# Substitutions in a minibinder against a Carnobacterium dithiol-disulfide isomerase

Target, dithiol-disulfide isomerase from Carnobacterium: MVERTKQVELFLFINPISHDSLKMEEEAFKFIDTYENNSQITIYPYHNTHTLYSYMIKNQLSFENATLWNNLHNDSYHLSLAFIAASIQGKKKGRRFLMDLQRKMMNQNELLSKDLVIDAAKKANLDVEMFLVDFHSTFVQKLFLSDQNFSQAMGIRETPSCLLVITDEEKKATLIENFITAEDLYQMV

Starting minibinder: MIREISVEDFYELLDFMEKVNPLIKEFGPDPEKVMKAVKEQNLLPASGEQAEKFLKLLKALLEAS

Predicted structure:
Amino acid sequence: MVERTKQVELFLFINPISHDSLKMEEEAFKFIDTYENNSQITIYPYHNTHTLYSYMIKNQLSFENATLWNNLHNDSYHLSLAFIAASIQGKKKGRRFLMDLQRKMMNQNELLSKDLVIDAAKKANLDVEMFLVDFHSTFVQKLFLSDQNFSQAMGIRETPSCLLVITDEEKKATLIENFITAEDLYQMV
Amino acid sequence: MIREISVEDFYELLDFMEKVNPLIKEFGPDPEKVMKAVKEQNLLPASGEQAEKFLKLLKALLEAS
Repeated sequence: MVERTKQVELFLFINPISHDSLKMEEEAFKFIDTYENNSQITIYPYHNTHTLYSYMIKNQLSFENATLWNNLHNDSYHLSLAFIAASIQGKKKGRRFLMDLQRKMMNQNELLSKDLVIDAAKKANLDVEMFLVDFHSTFVQKLFLSDQNFSQAMGIRETPSCLLVITDEEKKATLIENFITAEDLYQMV
Repeated sequence: MIREISVEDFYELLDFMEKVNPLIKEFGPDPEKVMKAVKEQNLLPASGEQAEKFLKLLKALLEAS
């Protein structure tokens, strides 16, 4: 039951290092690719003590391992900054950059490194010099904090979460605080 | 796990943050300049309750510098 005049916007709140978040990003793009016109996706990286703790519990990792905790924190933080920096050069380029990196880390078991980040930037057709300046800038750090504050103000408690905004005669906004598939999205629109 | 939220509140907040981010880029080293620009450009919502929420959020963001 698809209404062709409806507009659909998806806002994804994701943990950049989580396989579940990558899977939901892929489901959202699968939905967009098959939901013909009038749809958009925006991705917000959401990283804090709670999301890291939840990630470690879910993956049966000891959060009492301070070295592991710090490494996961740094990966999530730097991946978030890199995504934001890439997105300055274009929303679609930023998304391609992020998901390419996530797939390498999660599906190919590659460790996050400066070389991996630069390779992803090249593949996404970024200006690499500009990207590296932005990636290390205090401006991008503040944009990251802006994203965190925005997500917290929206009441986001878990990742992945999806805010589904459907525009028909009126707009309706539904927050889904759990994993959702492309099939689930079709049934909701 | 599934709940409706106010579309108006969501887009009001989204619009505010999108307008504030360029000001942070332009004036970021000086929180007082950012606050002044927000007031001069009338970026705060008309509702006093919402305006206080947005100011609190902005101040927290600026303190991180």

All structures and changes in binding were computed from modelled interfaces, and none was measured.

## Helix 1 and neighbouring contacts

In step 1, p.Ile24Leu/p.Leu57Val was annotated as affinity-enhancing in the prediction and replaced the starting design as the reference. Leu24, in binder helix 1, lay against target Lys142 as isoleucine had. In helix 3, the shorter Val57 only grazed target Asn149 and Ala153, whereas leucine had rested on Asn149. These contacts did not explain the gain.

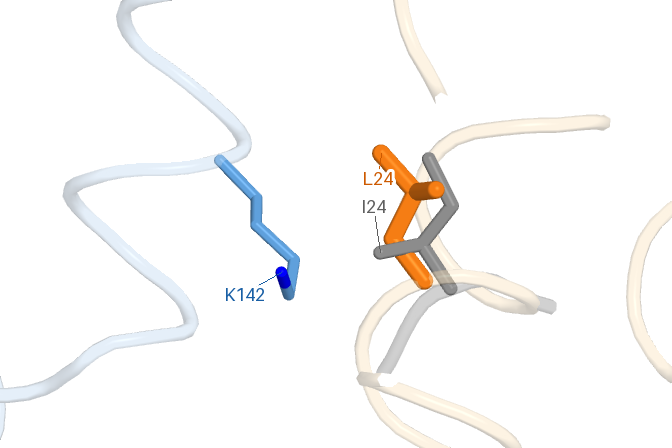
Binder p.Ile24Leu beside target Lys142, with the old side chain gray, the new one orange and target residues blue. Throughout, dashed lines are the polar contacts of just the one model drawn; the text follows the consensus of the predictions, so the two can differ.

For p.Arg3Phe/p.Phe10Pro, step 2, the model expected binding to fall sharply, and no reliable placement emerged. In the reference, Arg3 of the binder strand paired its backbone with target Leu175, hydrogen-bonded to the Gly155 backbone and formed a salt bridge with Glu177. Phe10, in helix 1, sat among target Phe11, Phe150, Met154 and Leu163. Phenylalanine lacks arginine's polar group, and proline disrupts helices, so either substitution could have been responsible.

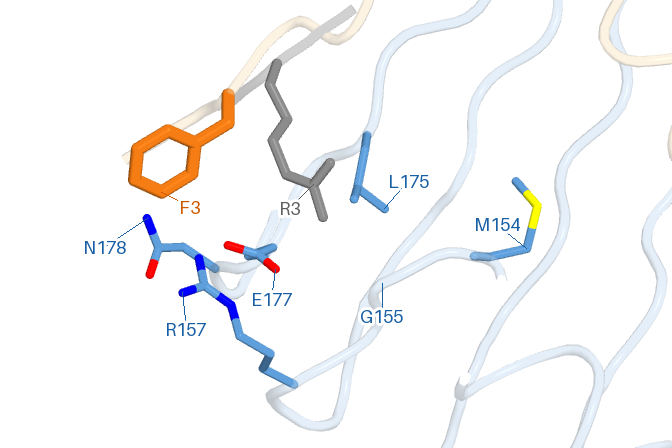
Binder p.Arg3Phe with target Gly155, Arg157, Leu175 and Glu177.

Under p.Leu13Ile/p.Leu14His, step 3, predicted binding was far worse, and the binder could not be placed with confidence. Both helix 1 leucines had covered target Phe150, with Leu13 also reaching Met154 and Leu14 reaching Phe11. Polar histidine probably suited this hydrophobic patch poorly, and β-branched isoleucine may have fitted the helix less well.

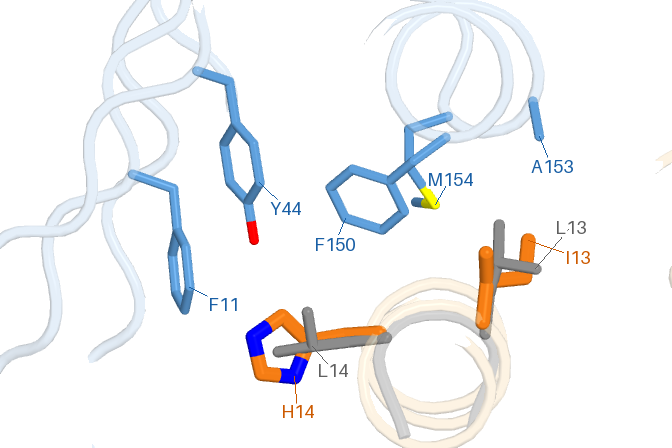
Binder p.Leu13Ile/p.Leu14His with target Phe11, Phe150 and Met154.

## The N-terminal strand and the C-terminal end

Given p.Arg3Lys/p.Leu61Gly in step 4, the binder was predicted to bind worse. Lys3 stayed paired with target Leu175 but lost the bonds to Gly155 and Glu177, suggesting that positive charge alone could not replace arginine. In helix 3, Leu61 had lain on target Leu145 and Ser146, whereas glycine, which has no side chain, merely skirted the surface.

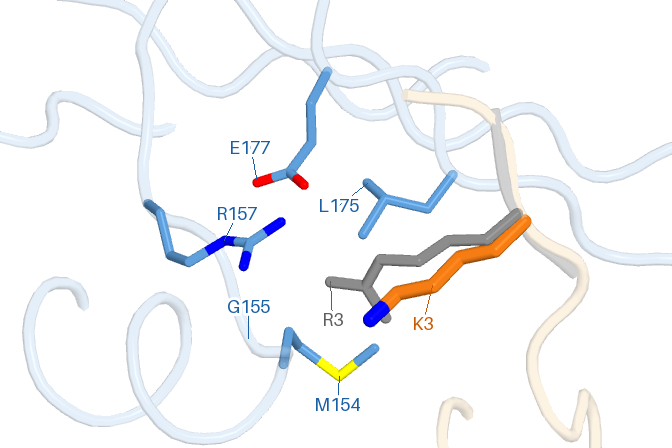
Binder p.Arg3Lys with target Gly155, Leu175 and Glu177.

Introduced in step 5, p.Arg3Pro/p.Glu4Lys was a large setback for modelled binding. The binder shifted, and both new residues made only glancing contact near target Ala153. Strand pairing with target Leu175 and Glu177 disappeared, as did the salt bridge from binder Glu4 to target Lys172. Proline lacks the amide hydrogen used in such pairing, and Lys4 may have been repelled by Lys172.

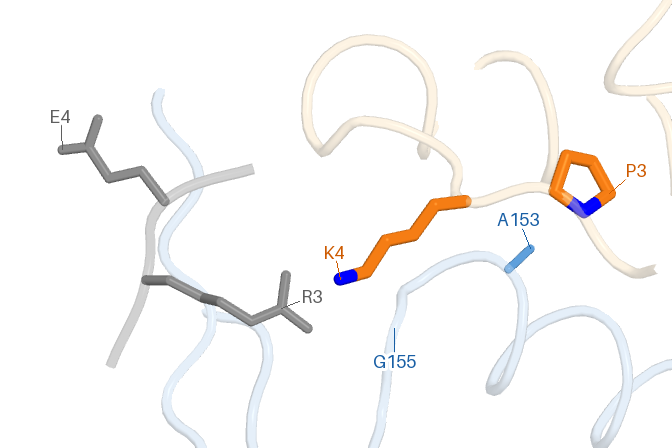
Binder p.Arg3Pro/p.Glu4Lys with target Ala153 and Gly155, the old binder superposed on the new pose.

With the binder carrying p.Val34Ile/p.Ala64Ser in step 6, affinity was expected to rise, and this design became the reference. Position 34, in helix 2, had no persistent target contact before or after. Ser64, in the terminal loop, settled onto target Leu145, which alanine had only brushed. Binder Val57 gained contact with target Asn149, and binder Ile5 moved its packing from target Ala173 to Leu175. A closer overall fit may have accounted for the gain.

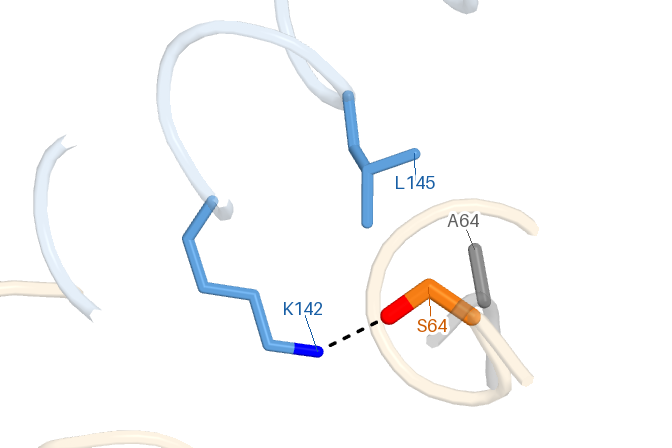
Binder p.Ala64Ser with target Lys142 and Leu145.

The computed annotation for p.Glu4Asp/p.Pro29Gly, step 7, was affinity-enhancing, and both substitutions entered the reference. The shorter Asp4 gave up the salt bridge to target Lys172 and only skimmed Ala173 and Thr174. Loop residue 29 remained at the fringe of target Lys142, while binder Tyr11 gained contact with target Lys171. The salt bridge appeared dispensable, but the source of the gain was unclear.

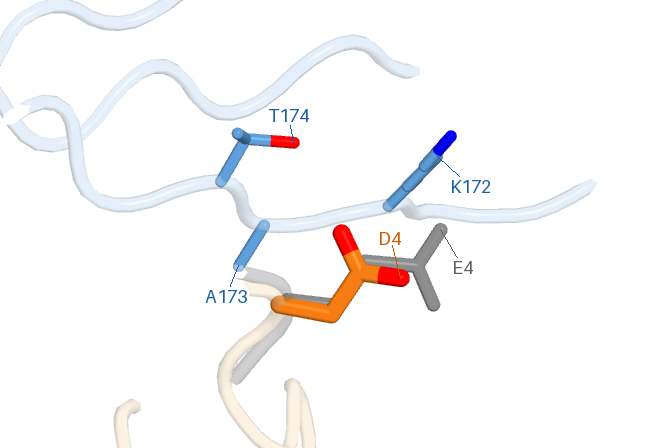
Binder p.Glu4Asp with target Lys172, Ala173 and Thr174.

For p.Ile2Lys/p.Glu18Lys, step 8, the model expected binding to hold, and the reference was retained. Lys2, in the strand, kept isoleucine's contact with target Ile176 and also reached Met188, its long aliphatic stem plausibly standing in for a hydrophobic side chain. Position 18, in helix 1, had no lasting target contact with either charge.

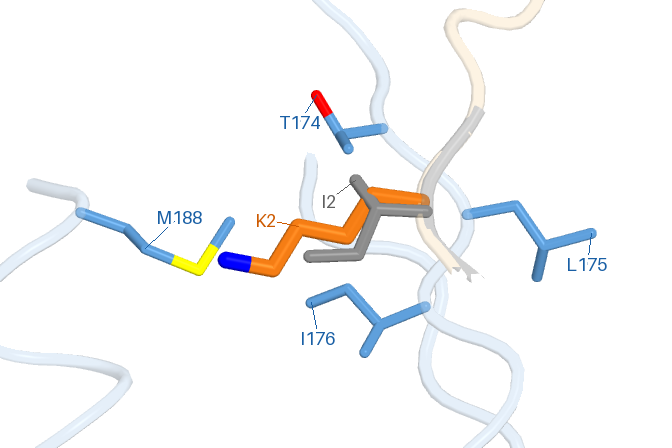
Binder p.Ile2Lys with target Ile176 and Met188.

## Along helix 1

Under p.Ile2Lys/p.Tyr11Arg, step 9, predicted binding was essentially unaffected, and neither substitution was kept. Lys2 made the same contacts as in step 8. Binder Tyr11 had hydrogen-bonded to target Glu9 and lain against target Phe11, Val165 and Lys171. Arginine exchanged these contacts for a salt bridge to Glu9, which may have offset the lost aromatic packing.

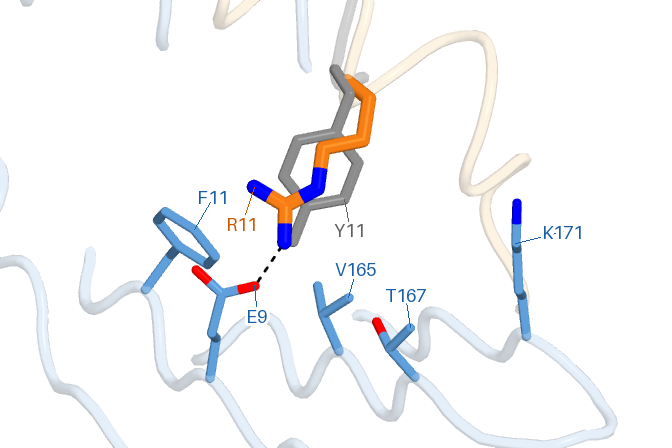
Binder p.Tyr11Arg with target Glu9, Phe11, Val165 and Lys171.

Given p.Val7Ser/p.Phe10Leu in step 10, the binder was expected to bind less well. Val7 had rested on target Lys171, Lys172 and Ala173. Serine kept only Lys171, adding a hydrogen bond to its backbone. Leu10 no longer reached target Phe11, and binder Leu13 and Met17 lost contact with target Met154 and Phe150, respectively. The smaller side chains probably left the hydrophobic patch less well filled.

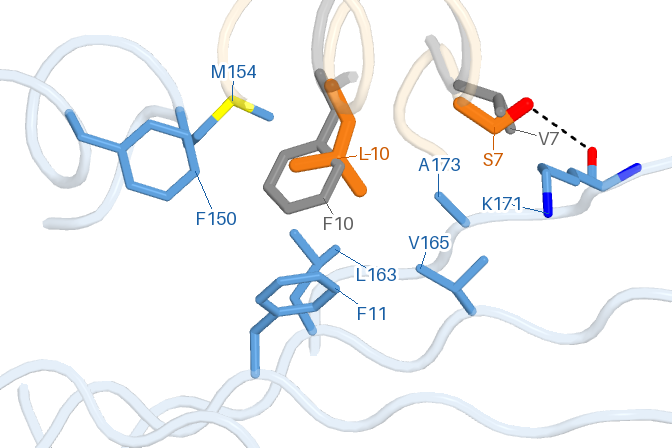
Binder p.Val7Ser/p.Phe10Leu with target Phe11, Phe150, Met154, Leu163, Lys171 and Ala173.

Introduced in step 11, p.Asn21Gln/p.Leu24Ile was a major setback for predicted binding. Gln21 still touched target Leu143 but lost asparagine's hydrogen bond to Ser146, perhaps because its amide projected too far. Ile24, the starting residue, contacted target Phe139 and Lys142 just as leucine did. The lost bond was the more visible change, but the reversion may also have mattered, since Leu24 was part of the gain in step 1.

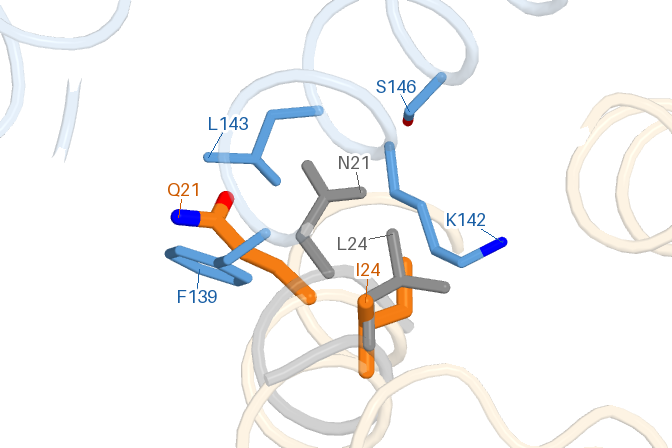
Binder p.Asn21Gln/p.Leu24Ile with target Phe139, Lys142, Leu143 and Ser146.

With p.Lys25Phe/p.Val57Leu in step 12, the binder's affinity was expected to fall. Phe25 lay on target Phe139, as lysine had, and gained no new partner. The restored Leu57 rested on target Ala153 instead of Asn149. Together with step 1, this was consistent with a preference for valine at position 57, although neither step isolated it.

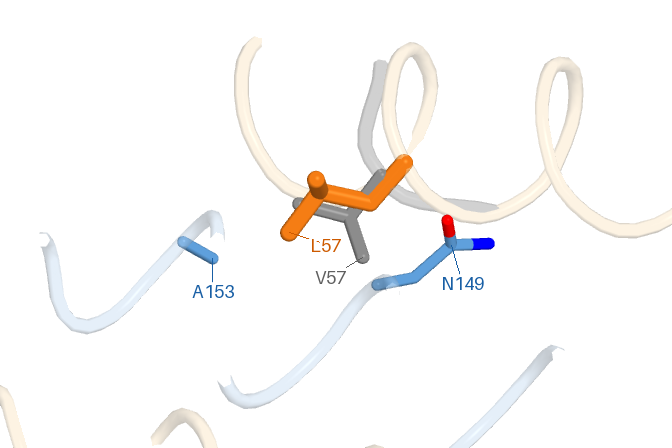
Binder p.Val57Leu with target Asn149 and Ala153.

## The paired strand and the helical face

The predicted annotation for p.Ile2Lys/p.Asn42Lys, step 13, was affinity-neutral, leaving the reference unchanged. Lys2 again reached target Ile176 and Met188, and loop residue 42 formed no stable target contact in either form. Binder Tyr11 lost its contact with target Lys171, as it had in step 8, so that contact appeared to contribute little.

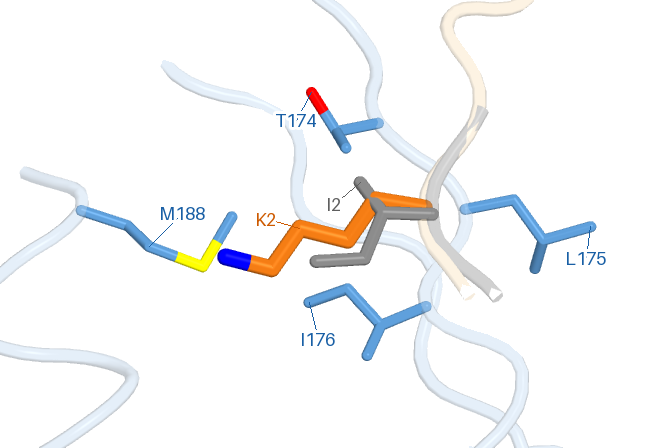
Binder p.Ile2Lys with target Ile176 and Met188.

For p.Arg3Lys/p.Ile5Thr, step 14, the model expected binding to fall steeply. Ile5, just beyond the strand, had packed against target Leu163 and Leu175 and paired its backbone with Ala173. Neither Lys3 nor Thr5 held a lasting contact, and binder Met1 and Ile2 came away from target Glu177 and Ile176. Because Lys3 had remained paired in step 4, the smaller, polar threonine probably helped release the strand.

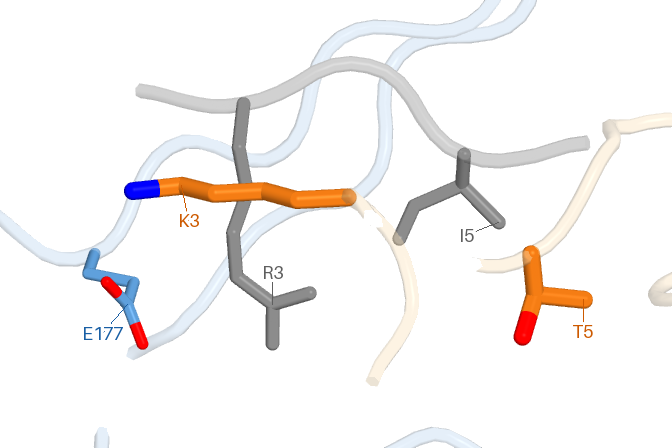
Binder p.Arg3Lys/p.Ile5Thr with target Glu177, the old binder superposed on the new pose.

Under p.Arg3Glu/p.Lys25Tyr, step 15, computed binding was much worse. Glu3 kept only the backbone pairing with target Leu175. It removed the like-charge proximity to target Arg157, but lost the Gly155 bond and put an acid near Glu177. Tyr25 preserved the contact with target Phe139. Position 3 was the likelier cause, although the aromatic residue at 25 in step 12 had also accompanied a predicted decline.

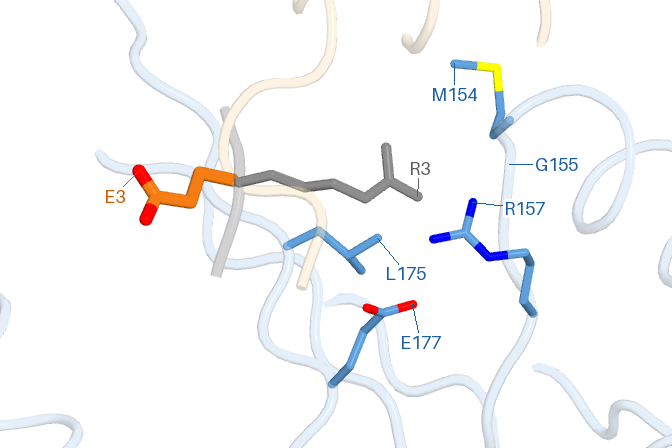
Binder p.Arg3Glu with target Gly155, Arg157, Leu175 and Glu177.

Given p.Leu14Val/p.Leu61Gln in step 16, the binder was predicted to bind more weakly. The shorter Val14 retained target Phe150 but not Phe11. Gln61 stayed on target Leu145 and traded contact with Ser146 for a hydrogen bond to Asn149. Binder Phe54 came onto the same target helix, while binder Met17 and Ser64 left target Ser146 and Leu145. The new contacts apparently did not compensate for the packing lost.

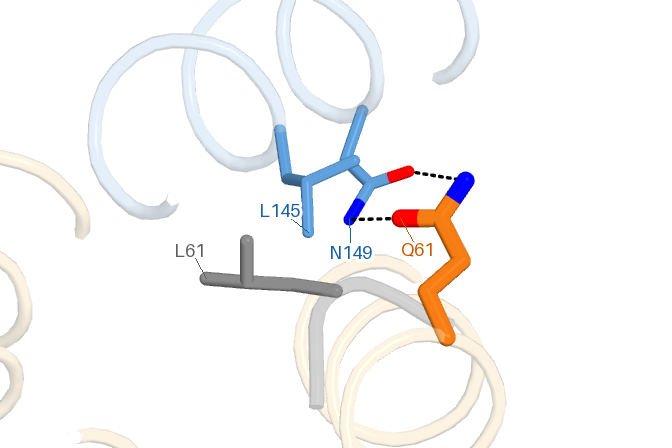
Binder p.Leu61Gln with target Leu145 and Asn149, the old binder superposed on the new pose.

## The interface as a whole

The best design was that of step 7, carrying p.Glu4Asp/p.Ile24Leu/p.Pro29Gly/p.Val34Ile/p.Leu57Val/p.Ala64Ser. It was predicted to bind far better than the starting design, and its interface was modelled with confidence.

Final minibinder: MIRDISVEDFYELLDFMEKVNPLLKEFGGDPEKIMKAVKEQNLLPASGEQAEKFLKVLKALLESS

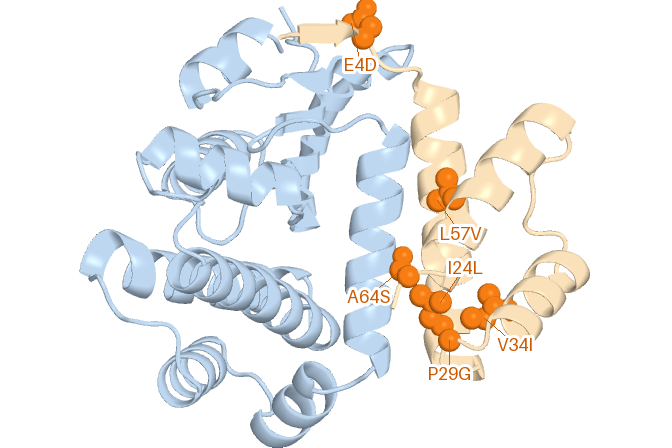
The final complex, with the target pale blue, the binder pale orange and side chains differing from the start as orange spheres.

Because substitutions came in pairs, preferences at single positions remained inferences. The predictions favored a binder strand paired along target Ala173 to Glu177, with Arg3 engaging Gly155 and Glu177 and a hydrophobic Ile5 against Leu163 and Leu175. They favored large nonpolar side chains, binder Phe10, Leu13 and Leu14, over the target patch of Phe11, Phe150 and Met154, with binder Val7 alongside. Against the target helix, they favored the short amide of binder Asn21 at Ser146, together with binder Leu24, Val57 and Leu61.

Lysine was tolerated at binder positions 2, 18 and 42, as was arginine at 11, and position 4 needed no salt bridge. The predictions argued against replacing Arg3, placing proline in the strand or helix 1, lengthening Asn21, or making the main hydrophobic contacts smaller or more polar, even in exchange for a hydrogen bond.